# Reading a nanobody interface with RsfS, side chain by side chain

How do you grip a surface where aromatic rings lie among acidic side chains? Covering a ring releases ordered water, but covering a carboxylate strips away hydrogen bonds that are costly to lose. That is the problem posed by this site on RsfS, the ribosomal silencing factor, here from Gammaproteobacteria.

Our target sequence is: MQVEEIKSFINEKIDELKARDVLELDVSQKSSFTQCMLICSGNSKQHVRSIAKHVALEAKRSELEMVGIEGEDTGEWVLVDFGDVILHVMTDEQRDHYQIEKLWQ

Our binder is a nanobody, which starts as: QVQLVETGGGLVQAGGSLRLSCAASGRTDRTVITAWFRQAPGTEREFVALIIGSRLTYYADSVKGRFVISRDNDKNMAYLQMNSLKSEDTAIYYCGALDLDHGGRGTDPEDYPYWGQGTQVTVSS

Here is the predicted structure of the unmutated complex.
């Protein structure tokens, strides 16, 4: 699946569960292992888990290969890794804490 | 409570390779960023590489293409594979861990609440 197709899939699925403040970063010039990051916010730890689970389950149904999922237990910062695209689902607190997008700006 | 122990340092010829290990113990379930820093005499601790989760990596320009950071979450181990070593790479190498209770981009040593004691790497010409 092409990067643009993976991004469209993720954007659709996170929107279905009302993820907020979606940010897309092209990291292809600065990373050897991924081309794009998508970062979004959930309203709570449970909402973050629900967004991440939804994306992961729908990816399985669409036969989109997922490299892995990390951080689901805490629900504070969940990474859903599709190889060329990595989705970060975070609470507002953790998003403000890390501001990870600044590493690639 | 996270404890970090670095191993694998030593003396190596320029152009050679060395693999550093960082063993983590304690409350590691909240650690999101693991990083390597280094410090040469008379300098400040300098960012080398970080890994977010198990796969998302970021490198200092001076080591990009030569060093590879990796992490095995099942073993609570992080690694730094150092290839094509230069005399400028001589330093004490420290691993650091940044968790959900502490914020920061991960490239500033002041972001890190947990550090190992360091391991010496000496590259001879």
């Amino acid at each position: 699946m092409q990067v643009e197709e993976i991004k469209s899939f993720i954007n659709e699925k996170i929107d279905e569960l009302k993820a907020r403040d979606v940010l897309e970063l092209d990291v292809s010039q600065k990373s050897s292992f991924t081309q794009c990051m998508l970062i979004c916010s959930g309203n709570s730890k449970q909402h973050v888990r629900s967004i991440a689970k939804h994306v992961a389950l729908e990816a399985k149904r669409s036969e989109l290969e997922m490299v892995g999922i990390e951080g689901e237990d805490t629900g504070e910062w969940v990474l859903v890794d599709f190889g060329d695209v990595i989705l970060h689902v975070m609470t507002d607190e953790q998003r403000d804490h890390y501001q990870i997008e600044k590493l690639w700006q | 409570q996270v404890q970090l122990v670095e191993t694998g340092g030593g003396l190596v010829q320029a152009g050679g390779s060395l693999r550093l290990s960082c063993a983590a113990s304690g409350r590691t379930d909240r650690t999101v960023i693991t990083a390597w820093f280094r410090q040469a005499p008379g300098t400040e601790r300098e960012f080398v590489a970080l890994i977010i989760g198990s796969r998302l990596t970021y490198y200092a320009d001076s080591v990009k293409g030569r060093f590879v950071i990796s992490r095995d979450n099942d073993k609570n181990m992080a690694y730094l594979q150092m290839n094509s070593l230069k005399s400028e790479d001589t330093a004490i190498y420290y691993c650091g861990a940044l968790d959900l209770d502490h914020g920061g981009r991960g490239t500033d040593p002041e972001d890190y609440p947990y550090w190992g004691q360091g391991t010496q790497v000496t590259v001879s010409s």

Every structure here is computed rather than measured, as is every verdict on whether a mutation helps, hurts or leaves binding alone. Residues are numbered sequentially along each chain, without an antibody numbering scheme. Each variant is built on the best design so far, which we call the reference, and is compared with it.

## The loops around target W77 and Y98

We begin with L98G in the binder's CDR3, a variant predicted to bind far less strongly than the reference. The leucine rests against target Y98, and with glycine there the nanobody cannot be placed reliably on the target. Glycine removes a hydrophobic surface and loosens the backbone, and either could be responsible. We keep the leucine.

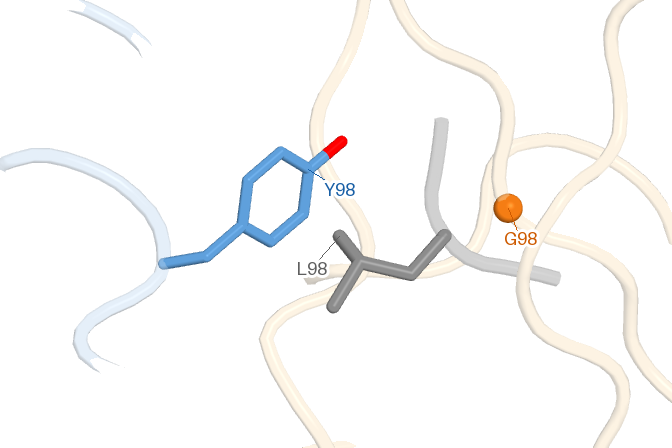
Binder L98G beside target Y98, with the old side chain in gray, the new residue in orange and the target's residues in blue. Only one of the repeated predictions is pictured each time, with dashes for its possible hydrogen bonds; some don't hold up in repeat predictions, and the text doesn't count them.

Once G53M and L100I are made together, the predicted interaction is strengthened. In CDR2, G53 only grazes target E70, whereas methionine lies across E70, W77 and L79 on the target's strands. In CDR3, isoleucine keeps the leucine's packing against target E76, W77 and Q94, but gives up T74 and the backbone hydrogen bonds to Q94 and Y98. Other contacts shift too, and binder D101 ends up near target E76. A flexible, nonpolar side chain covering the strands is a plausible source of the gain, though this variant cannot separate the mutations. Both enter the reference.

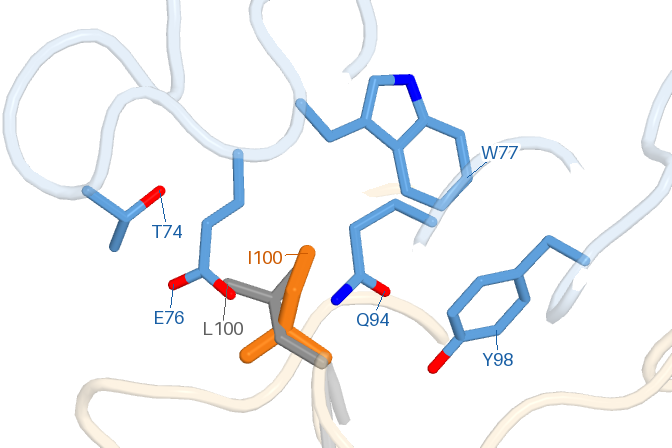
Binder L100I among target T74, E76, W77, Q94 and Y98.

The G104M variant is expected to associate less readily than the reference. Binder G104 makes a backbone-to-backbone hydrogen bond with target H97; methionine loses it and merely brushes target H97 and Y98. Such a close approach probably leaves little room for a side chain, and the glycine stays.

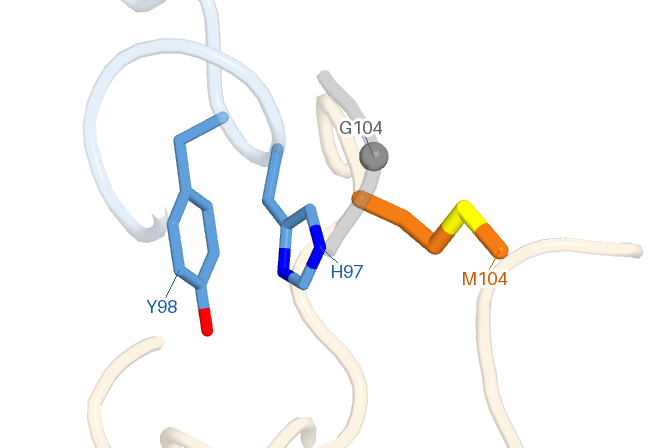
Binder G104M next to target H97 and Y98.

For R30T with I100V, the prediction is a loss of affinity. R30 in CDR1 forms a salt bridge with target E76, while the short, neutral threonine finds no lasting partner. Valine still touches target E76 and makes a backbone hydrogen bond to Q94, but no longer packs against W77 or Q94. Lost charge pairing and thinner packing could each contribute, and neither mutation is kept.

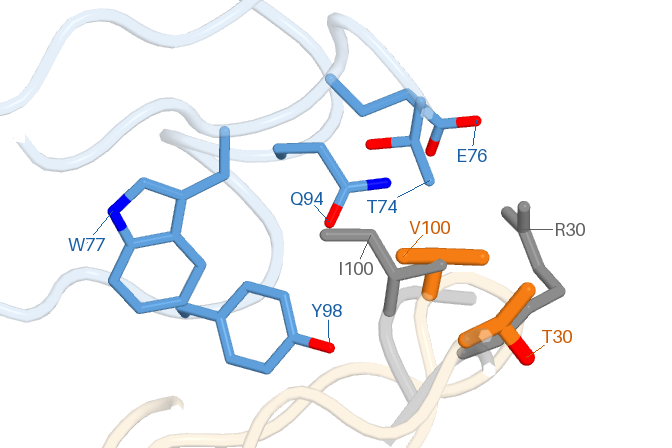
Binder I100V and R30T with target T74, E76, W77, Q94 and Y98.

## The helix carrying target K102, L103 and W104

Next we assess I33L with R105T, and this variant is modelled to bind about as strongly as the reference. Leucine sits against target Y98 just as isoleucine does, and threonine takes over the arginine's contact with target K102. That arginine contributes packing and no salt bridge, which may be why its charge seems dispensable here. The reference is unchanged.

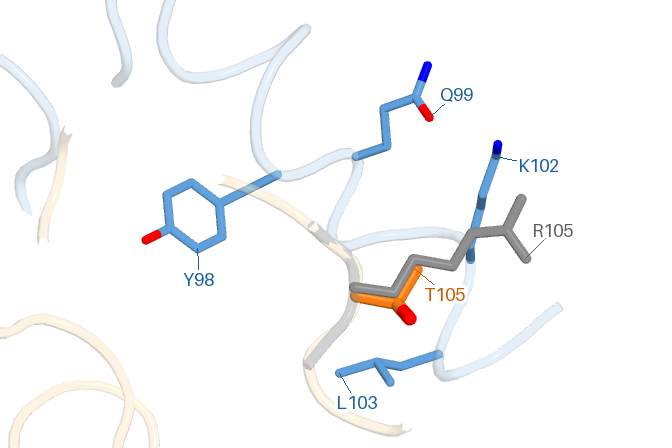
Binder R105T near target Y98, Q99, K102 and L103.

With L56W and Y58N in CDR2, the computed interaction is severely undermined. L56 nestles against target F33, M37 and W104; the bulkier tryptophan meets M37, I86, L103 and W104. Binder Y58 lies against target L103 and W104 and hydrogen-bonds to the L103 backbone, whereas asparagine hardly reaches L103. The cause could be lost aromatic cover, excess bulk at position 56, or both. We discard the pair.

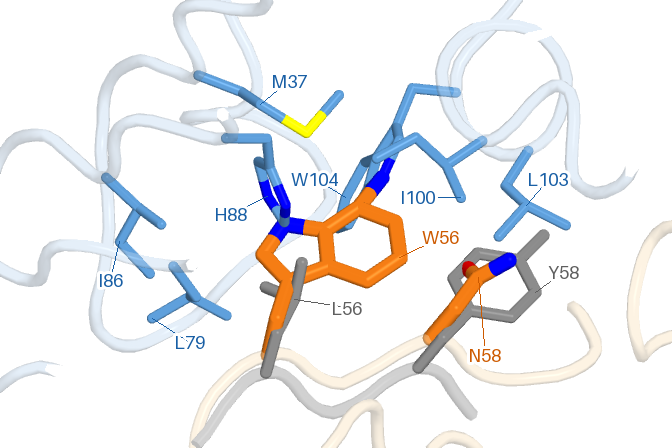
Binder L56W and Y58N with target M37, L79, I86, H88, I100, L103 and W104.

## Acidic neighbors and the helix around target H97

The D101G variant is predicted to associate more readily than the reference. Binder D101 holds a negative charge close to target E76. Glycine removes that charge and makes backbone hydrogen bonds to target Q94 and Y98. Nearby, the backbone of binder H102 bonds to target Y98, and binder R105 picks up target L103. Less repulsion and a more pliable loop may both let CDR3 settle onto the helix. G101 is carried forward.

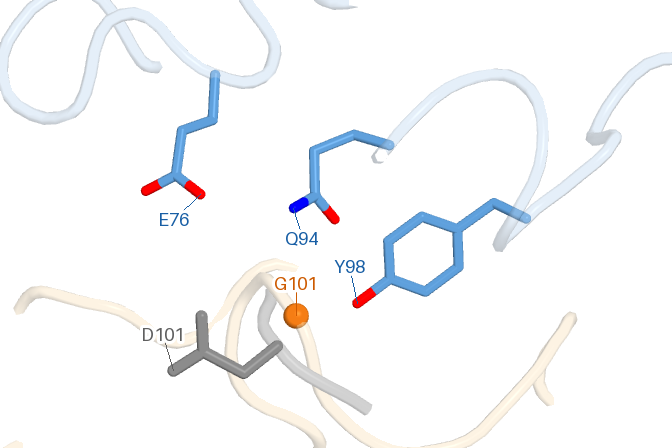
Binder D101G with target E76, Q94 and Y98.

For S54R with I100L, the predicted outcome is a large loss of affinity. S54 hydrogen-bonds to target E70 through both backbone and side chain. Arginine replaces this with packing and a salt bridge, and the bond from framework N73 to E70 disappears. Leucine at binder position 100 trades target W77 for T74, and binder H102 loses its bond to target Y98. A salt bridge may be a poor exchange for a compact hydrogen-bond network, although the leucine could share the blame. Neither is adopted.

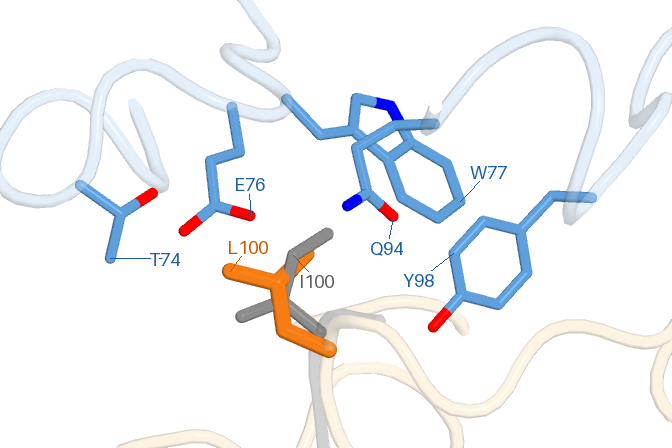
Binder I100L among target T74, E76, W77, Q94 and Y98.

Now take R30M with G103A, a variant expected to bind less strongly than the reference. Methionine touches target T74 but cannot replace the arginine's salt bridge to E76. Alanine loses the backbone hydrogen bond from G103 to target H97, although binder G101 gains one to that histidine. Each mutation gives up a polar interaction, so either might explain the decline, and we set both aside.

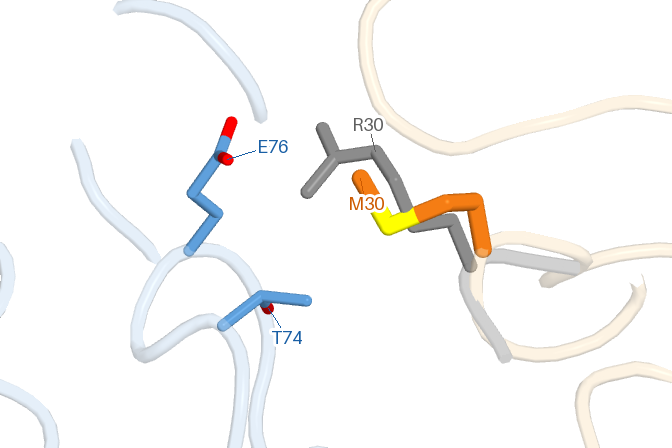
Binder R30M beside target T74 and E76.

## The aromatic patch and the CDR3 backbone

Once I52F and Y58R are made, the modelled interaction is badly weakened. In the reference, I52 leans on target W77 and Y58 covers target L103 and W104. The variant has no trustworthy bound arrangement, so we have no new contacts to read. Phenylalanine may crowd W77, and arginine would bring charge to a largely nonpolar patch. The reference stands.

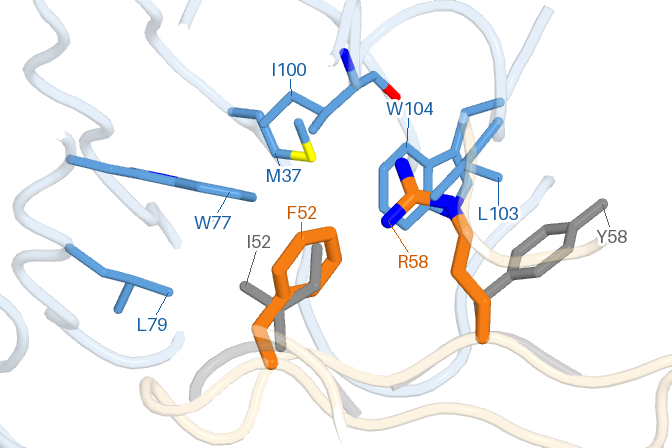
Binder I52F and Y58R, laid onto the reference pose, with target M37, W77, L79, I100, L103 and W104.

The variant carrying G103A alone is computed to associate less readily than the reference. Again the backbone hydrogen bond to target H97 gives way to a glancing touch. So an added methyl group is enough to do harm even with R30 intact, perhaps by obstructing the approach or by disfavoring a backbone shape open to glycine. We keep G103.

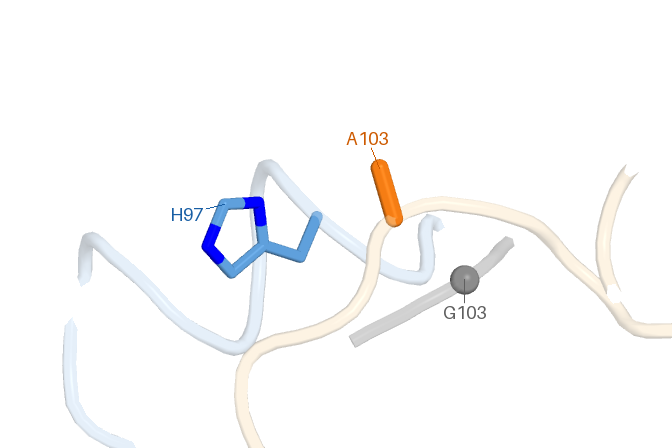
Binder G103A next to target H97.

For I52P with I100K, the prediction is a steep drop in affinity. Both binder isoleucines contact target W77, and without them no dependable complex emerges. Proline removes a backbone NH and may distort CDR2. Lysine might seem a partner for target E76, but it would also put a charge where a nonpolar side chain meets the tryptophan. We cannot apportion the damage, and neither mutation survives.

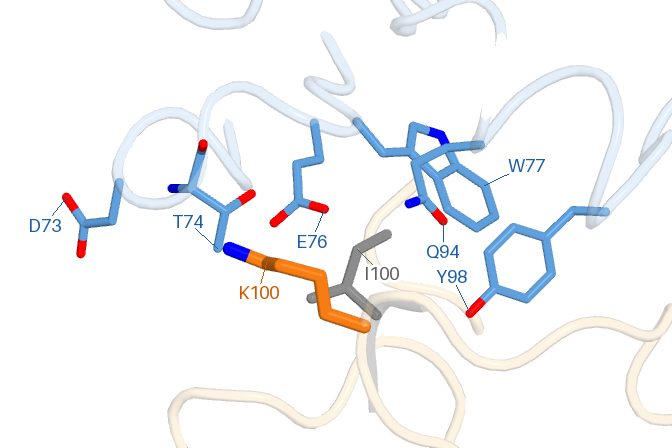
Binder I100K, laid onto the reference pose, with target D73, T74, E76, W77, Q94 and Y98.

## CDR2 at target E70

When we assess S54T with L98E, the variant is predicted to bind more strongly than the reference. Threonine preserves the serine's hydrogen bonds to target E70 and adds packing against it. Glutamate at binder position 98 still lies against target Y98 and now hydrogen-bonds to it too. Elsewhere, binder L50, I52 and L56 gain contacts with target L103, I100 and F33, respectively, while some others lapse, including the bond from binder G101 to target Q94. Each mutation builds on an existing interaction, so either could supply the benefit. Both join the reference.

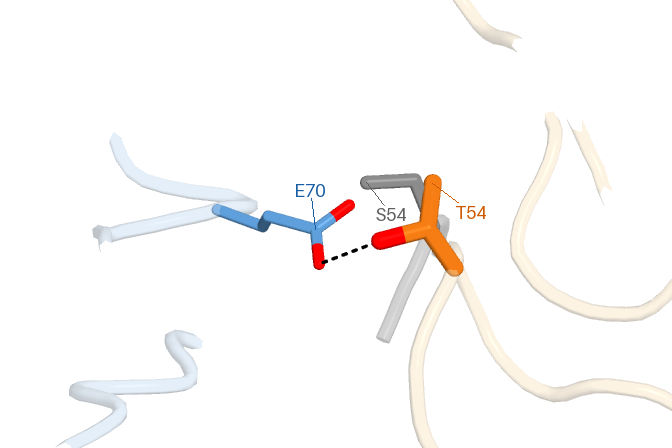
Binder S54T beside target E70.

Once T54P is made, the predicted interaction is drastically undermined. Threonine holds target E70 through backbone and side chain, while the proline variant cannot be positioned with any certainty. Proline has neither a backbone NH nor a hydroxyl to offer a carboxylate, which probably matters, as may its rigid ring. Threonine stays.

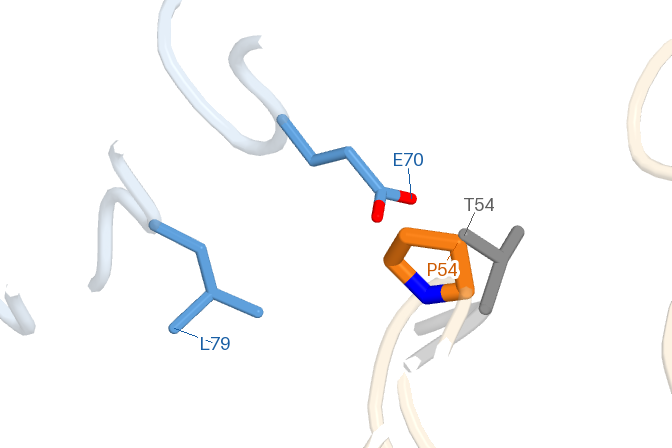
Binder T54P, laid onto the reference pose, with target E70 and L79.

The M53G variant, which restores the starting residue, is expected to associate far less readily than the reference. With no methionine to cover target E70, W77 and L79, the bound arrangement becomes unreliable. This isolates position 53 and supports the idea that its packing matters, at least in the present sequence. We retain M53.

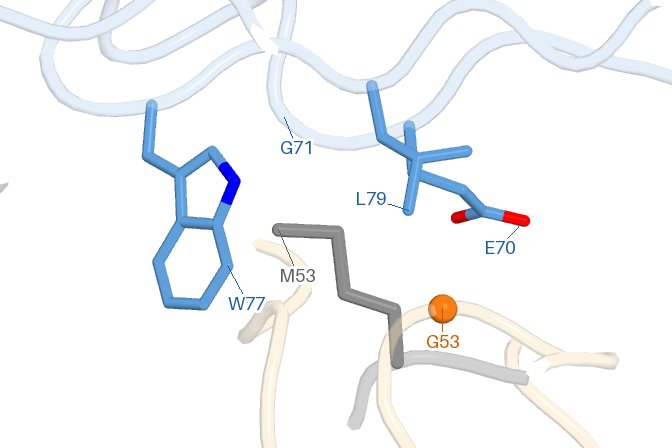
Binder M53G, laid onto the reference pose, with target E70, G71, W77 and L79.

## Packing near target Q94 and W104

For I100L with G101D, the predicted outcome is essentially no change in affinity. Leucine gives up packing against target W77 and Y98 but gains T74 and a backbone hydrogen bond to Q94. Aspartate loses the glycine's backbone bonds to target H97 and Y98 and makes no stable contact. Meanwhile, binder V32 regains target W77, and binder Y58 its bond to the target L103 backbone. Why is aspartate tolerated now? It is not seen close to target E76 this time, and the recovered contacts may compensate. The reference remains as it is.

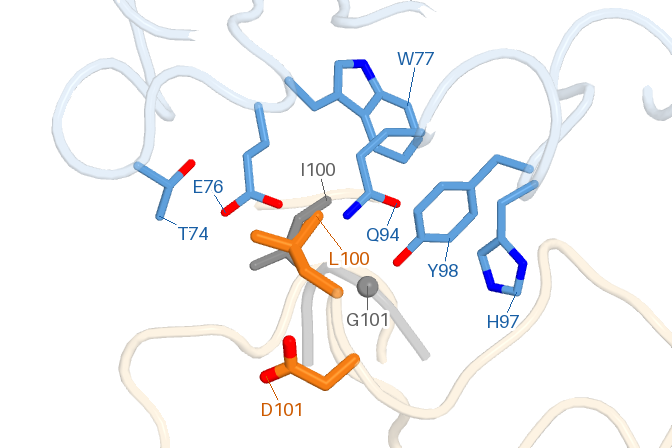
Binder I100L and G101D with target T74, E76, W77, Q94, H97 and Y98.

We assess L56W on its own, and the variant is modelled to bind far less strongly than the reference. Leucine fits among target F33, I86, H88 and W104; tryptophan swaps F33 for M37. Binder L50 loses target L103, while binder Y58 and D61 reach target K30, the latter through a salt bridge. These contacts do not explain so large a loss, though they hint that the big ring shifts the nanobody's seating. Leucine stays.

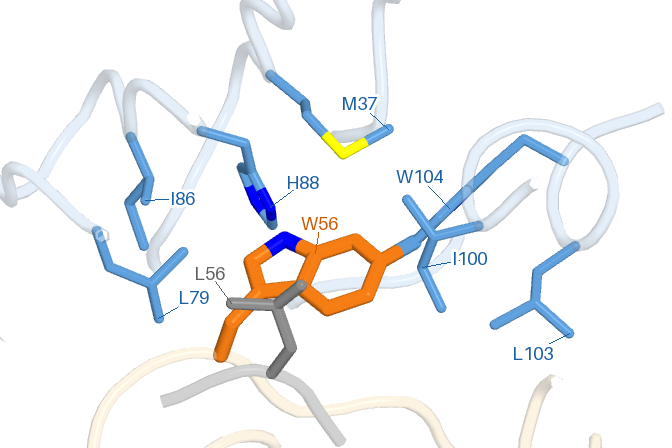
Binder L56W with target M37, L79, I86, H88, I100, L103 and W104.

## The interface as a whole

The best design carries G53M, S54T, L98E, L100I and D101G. It is predicted to bind far better than the starting nanobody, and its interface is modelled with confidence.

Its sequence is: QVQLVETGGGLVQAGGSLRLSCAASGRTDRTVITAWFRQAPGTEREFVALIIMTRLTYYADSVKGRFVISRDNDKNMAYLQMNSLKSEDTAIYYCGAEDIGHGGRGTDPEDYPYWGQGTQVTVSS

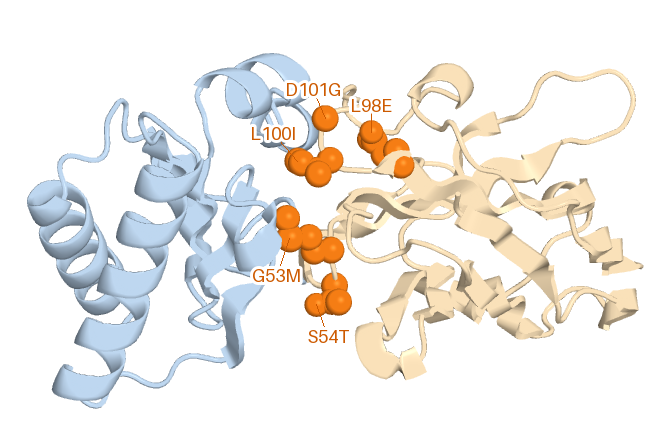
The final complex, with the target in pale blue, the binder in pale orange and side chains that differ from the start as orange spheres.

So what does RsfS want from a binder? In CDR2, the predictions favor methionine at 53 to cover target W77 and L79, a small hydroxyl residue at 54 to hold target E70, and leucine at 56 beside target W104. They also favor keeping the branched I52, the aromatic Y58 and, in CDR1, the positive R30 opposite target E76, although those positions are tested only in paired mutations.

In CDR3, the predictions favor a side chain at 98 that reaches target Y98, isoleucine or leucine at 100, and glycines at 103 and 104, where the backbone runs close to target H97. Glycine at 101 helps in a setting where aspartate would approach target E76. What they advise against is stripping binder positions 53 or 98 down to glycine, putting proline at 54, enlarging 56 to tryptophan, or adding side chains at 103 and 104.